# Mutations in a minibinder against MJ0905

The target is the uncharacterized protein MJ0905 from Methanocaldococcus jannaschii.

Target sequence: MSLAFIDPMIIRSLNKSKLRKKILYLLYKMYPHGIYLSEISRRVRSDPSNVLGCLKGMNGRYNGHFSLIELGLVECVERGGVKIYKLTDYGKKIVEVLKDQDSDFIESLRW

Starting binder sequence: PPPLSELTPEYEAHIDRLSEAAYEYRLRRRAAGIDEEMDIIRVSDDPDMARAAAFLLAAFGLPPDSTFGEVKRAFDRFRRRVAAQ

In silico complex, binder last:
Amino acid sequence: MSLAFIDPMIIRSLNKSKLRKKILYLLYKMYPHGIYLSEISRRVRSDPSNVLGCLKGMNGRYNGHFSLIELGLVECVERGGVKIYKLTDYGKKIVEVLKDQDSDFIESLRW
Amino acid sequence: PPPLSELTPEYEAHIDRLSEAAYEYRLRRRAAGIDEEMDIIRVSDDPDMARAAAFLLAAFGLPPDSTFGEVKRAFDRFRRRVAAQ
């Protein structure tokens, strides 16, 4: 799959925030395993509210961008009464294209 | 509650459940036209938040009407204290 076939809404939504890209790439490195909110928050060095905003959204679109779960890139599963977040198979395919073909994506992972 | 000398999976689970419940409460408030930052939301304002916070409130000696921000800051101080051992 090439970059030209990626849904433009995915590109637009990821370009709104480096944090979305950092979370997405973290989950790519952990695939197929999920990780907990507090671990995501520590690894991307961002407060849980900001991380949850990227993962779940704010109940609706904001100027044509969506959360990682709304885009179908990330899923939430429950394990022992606590939620974990993992990359979907679709999300894995998208990240593989982005890391290889989108220089802006890779540059955004720098601190 | 487990000793305050170590950060166990149980402490991490409680802060994660509280963070999730506080975010869901914020979303419901926002849908009703009230956009409050998560830090100022009192954990007593919602049964799911109160239930998730109970363990941490007891462990940290915090009042039941503490804000999410107050609980989170206490948790972060605890985490830093354990890391410095």
């Amino acid at each position: 799959m090439s970059l030209a076939f990626i849904d433009p809404m995915i590109i637009r939504s990821l370009n709104k925030s480096k944090l979305r890209k950092k979370i997405l790439y973290l989950l790519y490195k952990m695939y197929p395993h999920g990780i907990y909110l507090s671990e995501i928050s520590r690894r991307v060095r961002s407060d849980p509210s900001n991380v949850l905003g990227c993962l779940k959204g704010m109940n609706g679109r904001y100027n044509g961008h969506f959360s990682l779960i709304e885009l179908g890139l990330v899923e939430c599963v429950e394990r022992g009464g606590v939620k974990i977040y993992k990359l979907t198979d679709y999300g894995k395919k998208i990240v593989e294209v982005l890391k290889d073909q989108d220089s802006d994506f890779i540059e955004s992972l720098r601190w | 509650p487990p000793p305050l000398s170590e950060l166990t999976p149980e402490y991490e689970a409680h802060i994660d459940r509280l963070s999730e419940a506080a975010y869901e409460y914020r979303l419901r408030r926002r849908a009703a036209g009230i956009d409050e930052e998560m830090d100022i939301i009192r954990v007593s304002d919602d049964p799911d938040m109160a239930r998730a916070a109970a363990f941490l409130l007891a462990a940290f000696g915090l009042p039941p009407d503490s804000t999410f921000g107050e609980v989170k800051r206490a948790f972060d101080r605890f985490r830093r204290r354990v890391a410095a051992q």

All structures and effects on binding described here come from computation rather than experiment.

Trial 1. S19→H and L27→Q, both in binder helix 1, improve predicted binding and are carried forward. Where serine only grazes the target, the larger histidine rests against target L37 and P48, while glutamine gives up most of leucine's contact with target M58. Better coverage of the nonpolar L37/P48 patch may explain the gain, but neither mutation is tested alone.

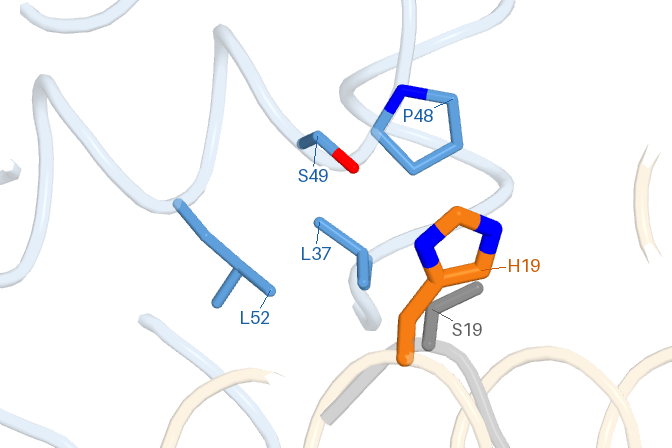
S19→H near target L37, P48, S49 and L52, with the old side chain gray, the new one orange and target residues blue. These views use one predicted model apiece and draw its polar contacts as dashes; the discussion ignores those that don't recur across predictions.

Trial 2. With E24→D, L57→V and D76→N, in helices 1, 2 and 3 respectively, predicted binding is essentially unchanged. The shorter aspartate keeps glutamate's salt bridges to target K56 and K83, suggesting that either acid fits. The other two positions make no stable target contact, and none of the mutations is kept.

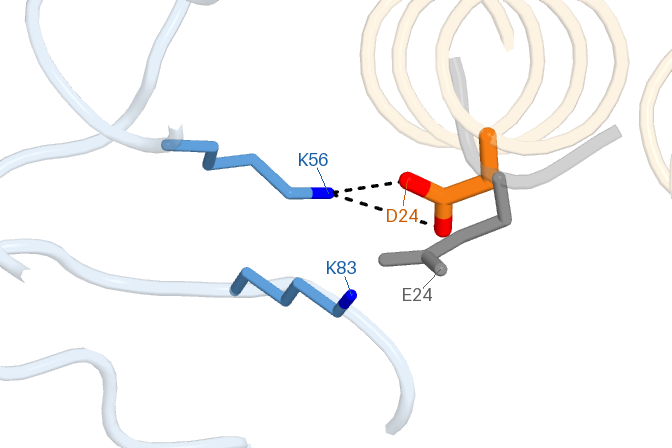
E24→D beside target K56 and K83.

Trial 3. E12→Y and Y23→W in helix 1 perform about as well in silico as the best design so far, which stays in place. Tyrosine trades the salt bridge to target R42 for packing against S38 and R42. Tryptophan preserves the aromatic packing on target L52 and K56 and a hydrogen bond to the G57 backbone.

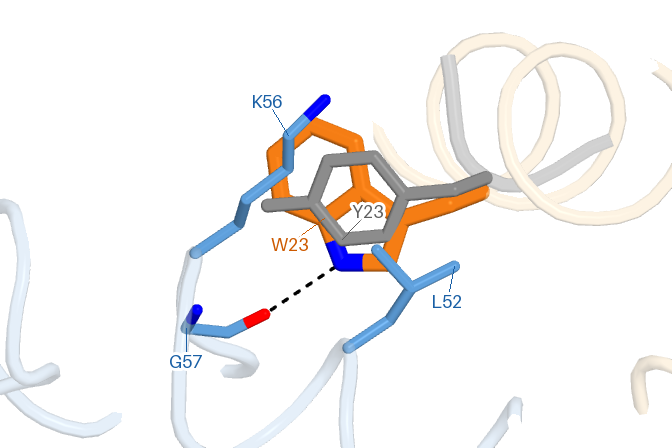
Y23→W with target L52, K56 and G57.

Trial 4. Y23→E and R30→I in helix 1 leave predicted binding about the same and are not adopted. Glutamate still lies against target L52 and K56, and isoleucine against N59, but both positions lose their hydrogen bonds to the target backbone. Binder E20 and E24 also lose their salt bridges, so these polar links appear dispensable in this variant.

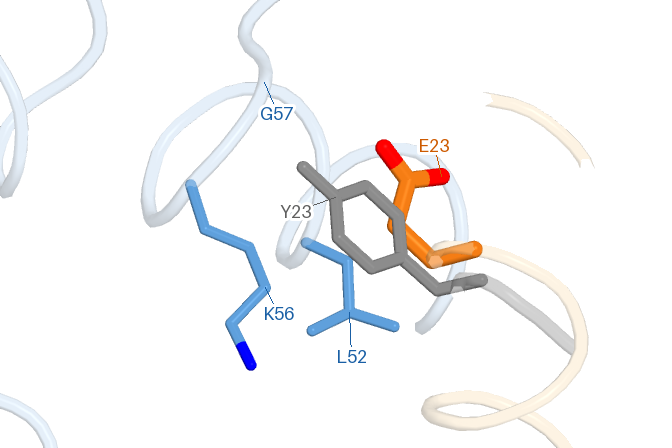
Y23→E with target L52, K56 and G57.

Trial 5. The design carrying E12→T and E20→Y in helix 1 is expected to be a much weaker binder and is discarded. Threonine contacts target Y36 and V82 instead of pairing with R42. Tyrosine leans on target K56 but lacks glutamate's salt bridge to it and hydrogen bond to Y85. The binder shifts, plausibly because two acids facing basic target residues disappear together.

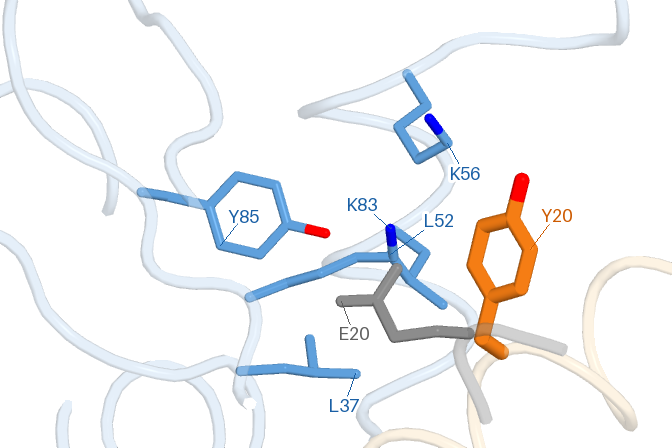
E20→Y among target L37, L52, K56, K83 and Y85.

Trial 6. After R17→Q and R26→V in helix 1, predicted binding is greatly reduced, and both are dropped. The arginines only brush the target, near G80–V82 and M58 respectively. Glutamine gains a hydrogen bond to the target G81 backbone, while valine makes no lasting contact. Binder H19 loses its packing on target L37, and binder Y23 its hold on K56, but the contacts do not clearly explain so large a loss.

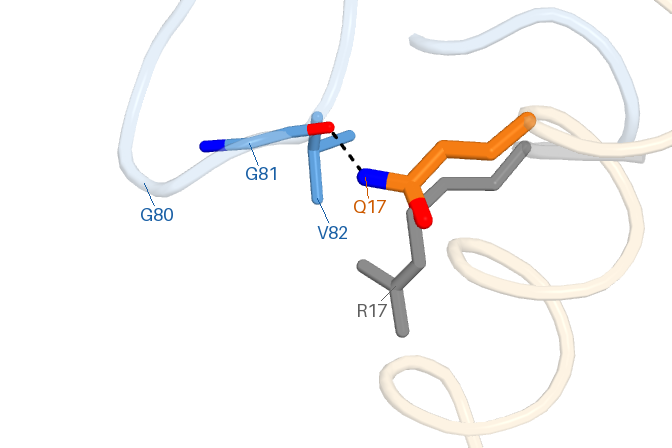
R17→Q beside target G80, G81 and V82.

Trial 7. R17→D with Y23→L, both in helix 1, underperforms severely in silico and is rejected. The variant cannot be placed reliably on the target, so its contacts are unknown. Aspartate reverses the charge near the target's G80–V82 loop, and leucine cannot reproduce tyrosine's hydrogen bonds to the target K56 and G57 backbone. Either could contribute.

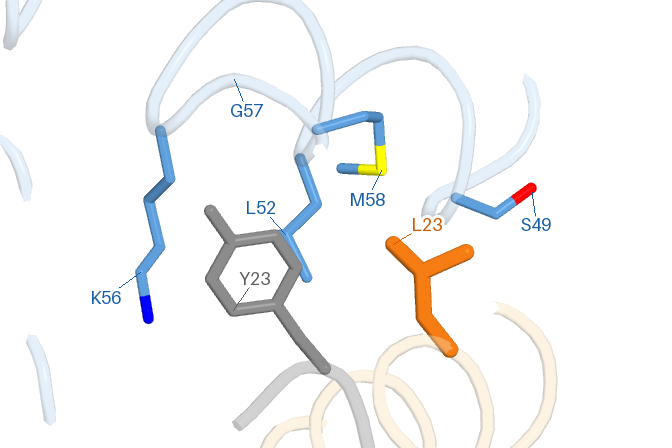
Y23→L near target S49, L52, K56, G57 and M58.

Trial 8. F55→V in helix 2 and A74→E in helix 3 make no appreciable difference to predicted binding. Neither position engages the target steadily before or after mutation, and the best design so far stands.

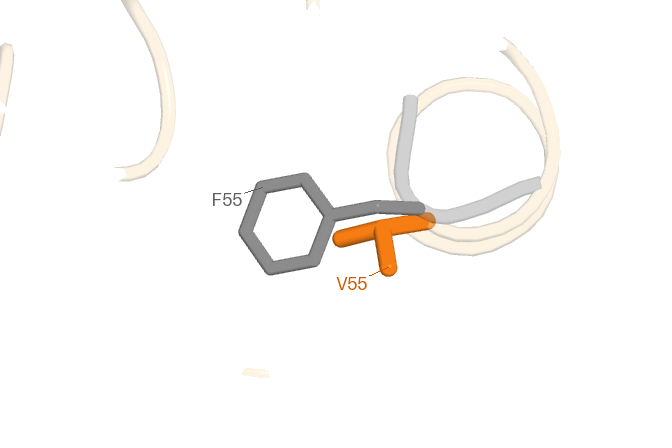
F55→V, with no target residue close enough to draw.

Trial 9. With H19→R and Q27→H in helix 1, predicted binding is far weaker, and the pair is set aside. No reliable bound arrangement emerges. A long, charged arginine may suit the nonpolar target L37/P48 patch poorly, although a histidine at binder position 27, near target G57 and M58, could also be responsible.

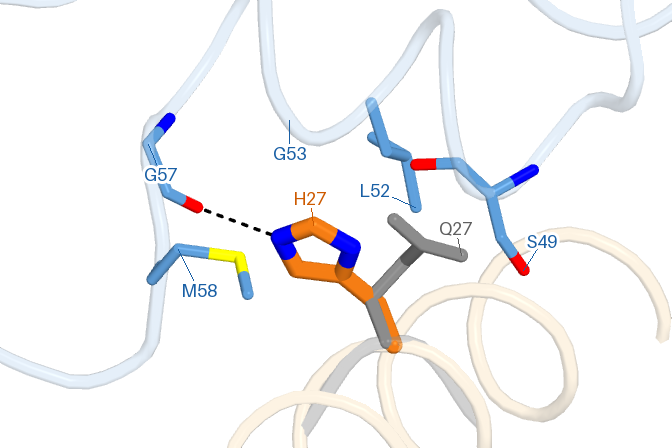
Q27→H near target G53, G57 and M58, with the old binder overlaid on the new pose.

Trial 10. Combining Y11→L in helix 1, E36→L in a loop and L57→V in helix 2 gives a design that outperforms the best design so far in silico. All three are carried forward. None of these positions has a persistent target contact in either form, so the contacts do not explain the gain.

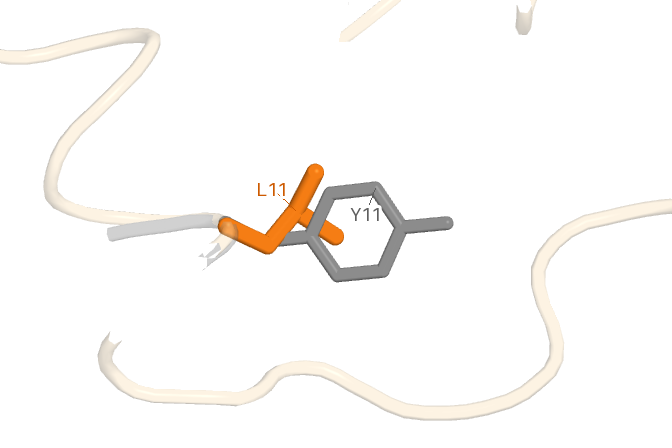
Y11→L, with no target residue within drawing range.

Trial 11. For I15→M in helix 1 and F78→L in helix 3, predicted binding is effectively unchanged, and neither is retained. Methionine loses isoleucine's marginal contact with target S38, while binder position 78 has no regular partner on the target with either side chain.

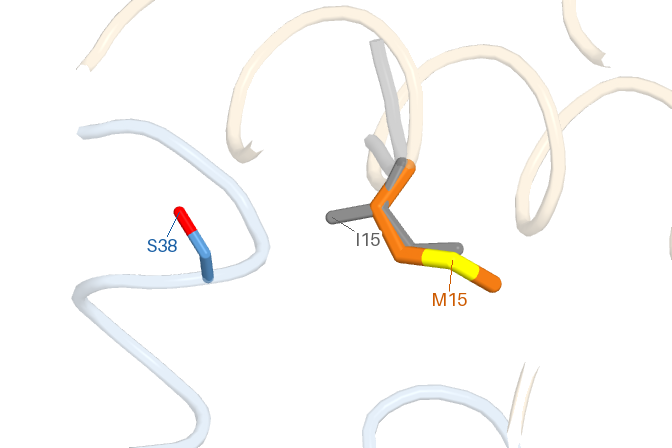
I15→M beside target S38.

Trial 12. E12→A in helix 1 and A74→E in helix 3 reduce predicted binding and are not kept. In the best design so far, binder E12 forms a salt bridge with target R42, hydrogen-bonds to Y36 and packs against Y36 and S38. Alanine merely skims S38. This truncation is the likelier cause, since A74→E makes no stable contact and is tolerated in trial 8.

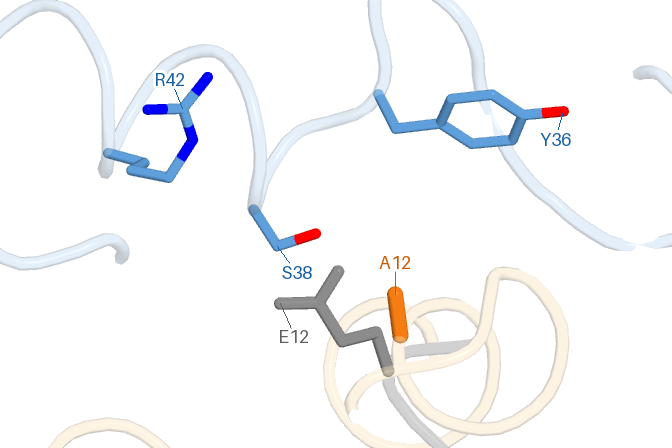
E12→A with target Y36, S38 and R42.

Trial 13. The variant with D16→W and R17→T in helix 1 is expected to be a far weaker binder and is dropped. Its placement on the target is uncertain. Binder D16 ordinarily nestles against target L37 and hydrogen-bonds to both the side chain and backbone of S38, an arrangement that bulky tryptophan is unlikely to match. Losing the arginine near target G81 and V82 may also matter.

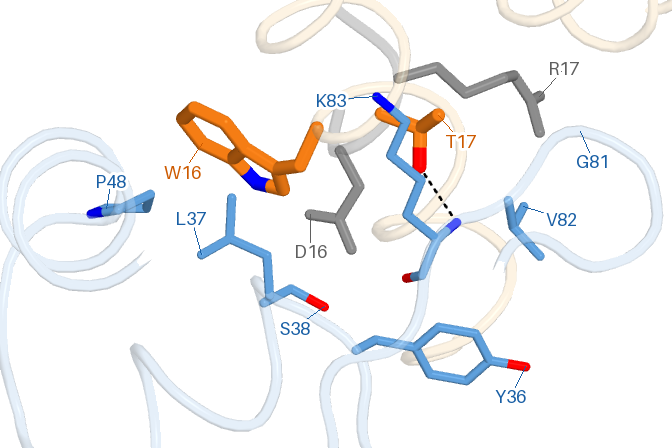
D16→W and R17→T near target Y36, L37, S38, G81 and V82.

Trial 14. When the loop mutations S5→E and D35→Y accompany I15→M in helix 1, predicted binding is weaker, and the set is discarded. None of the new side chains holds a target contact, and of the old ones only I15 lightly touches target S38. The effect may be indirect, as binder E12 loses contact with target Y36 and binder Y23 stops packing against target K56.

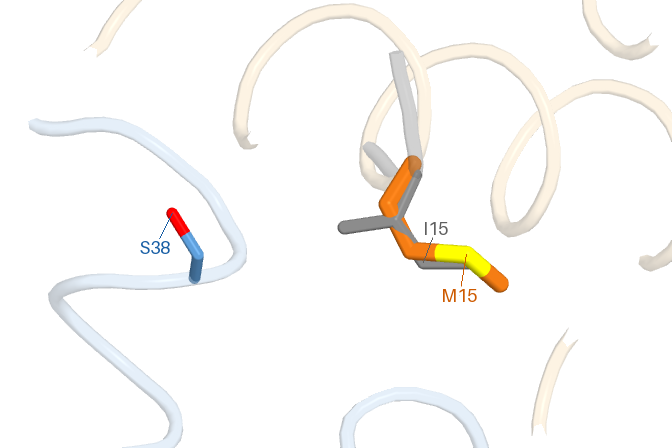
I15→M next to target S38.

Trial 15. H19→M in helix 1 and F68→D in helix 3 sharply reduce predicted binding and are rejected. Methionine keeps histidine's contact with target P48 but not L37, and aspartate loses phenylalanine's faint contact with target S49. Uncovering L37 may be costly, or exchanging an aromatic ring for a charge may disturb the binder's fold.

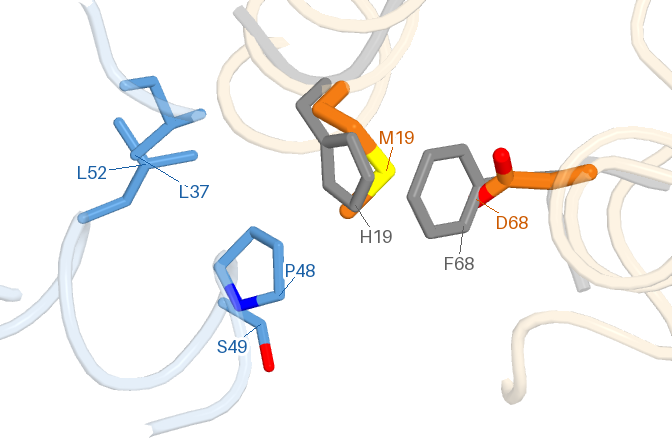
H19→M and F68→D with target L37, P48, S49 and L52.

Trial 16. D16→S with Q27→H, both in helix 1, underperforms by a wide margin in silico and is not adopted. The modelled complex is too uncertain to assign contacts. Serine may be too short to reproduce aspartate's hydrogen bonds to target S38, but Q27→H also accompanies the large loss in trial 9, so the cause remains unresolved.

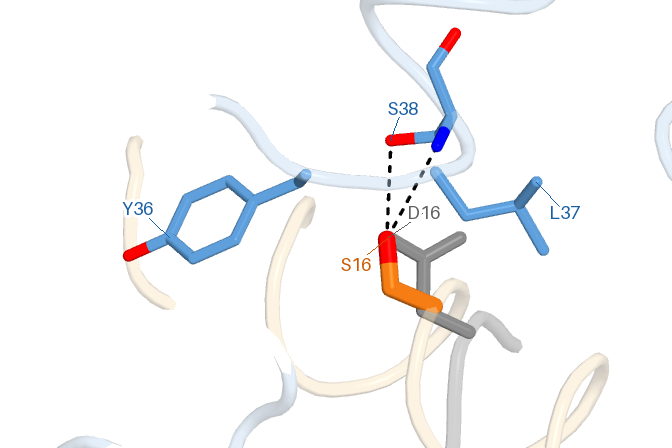
D16→S beside target Y36, L37 and S38.

Trial 17. With H19→T and Q27→R in helix 1, predicted binding is stronger, and both are kept. The compact, branched threonine retains packing on target L37, though not P48. Arginine lies against target M58, which glutamine scarcely reaches, and binder Y23 gains contact with target G53. Closer packing around G53 and M58 may account for the gain, which cannot be assigned to either mutation alone.

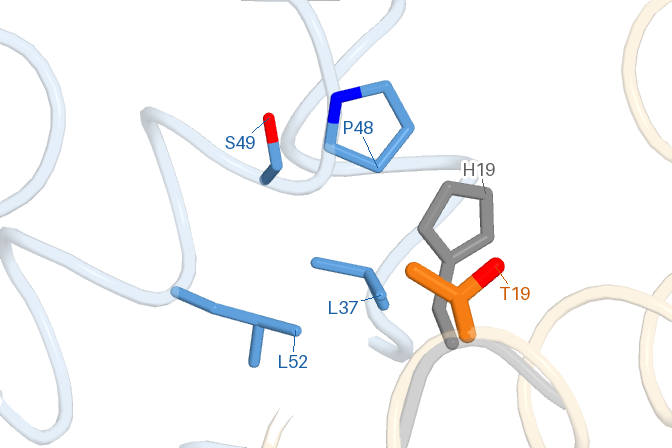
H19→T near target L37, P48, S49 and L52.

The design from trial 17 is the best overall and is expected to be a much stronger binder than the starting design. It carries Y11→L, S19→T, L27→R, E36→L and L57→V, and its interface is predicted with confidence.

Final binder sequence: PPPLSELTPELEAHIDRLTEAAYEYRRRRRAAGIDLEMDIIRVSDDPDMARAAAFLVAAFGLPPDSTFGEVKRAFDRFRRRVAAQ

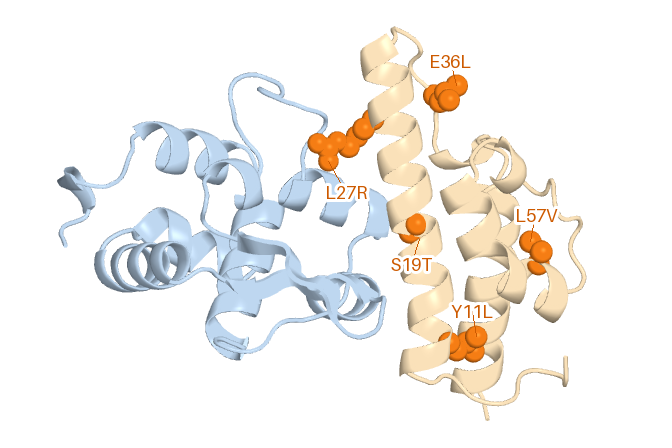
The final complex, with the target pale blue, the binder pale orange and side chains that differ from the start as orange spheres.

The predictions favor a binder whose helix 1 carries most of the interface, with acids at positions 12, 16 and 20. Binder E12 engages target Y36 and R42, D16 hydrogen-bonds to target S38, and E20 meets target K56 and Y85. Position 12 also tolerates tyrosine, and either acid serves at 24. For packing, they favor threonine or histidine at 19 against target L37, a side chain at 23 that covers target L52 and K56 (tyrosine, though tryptophan and glutamate are tolerated), and arginine at 27 against target M58, alongside binder R26 and R30. Outside this helix, binder M38, K72 and R79 add contacts whose importance is untested.

The predictions argue against small residues at 12, replacing D16, R17 or E20, arginine or methionine at 19, valine at 26, histidine at 27 and aspartate at 68. Because every trial combines mutations, each of these single-position preferences remains an inference.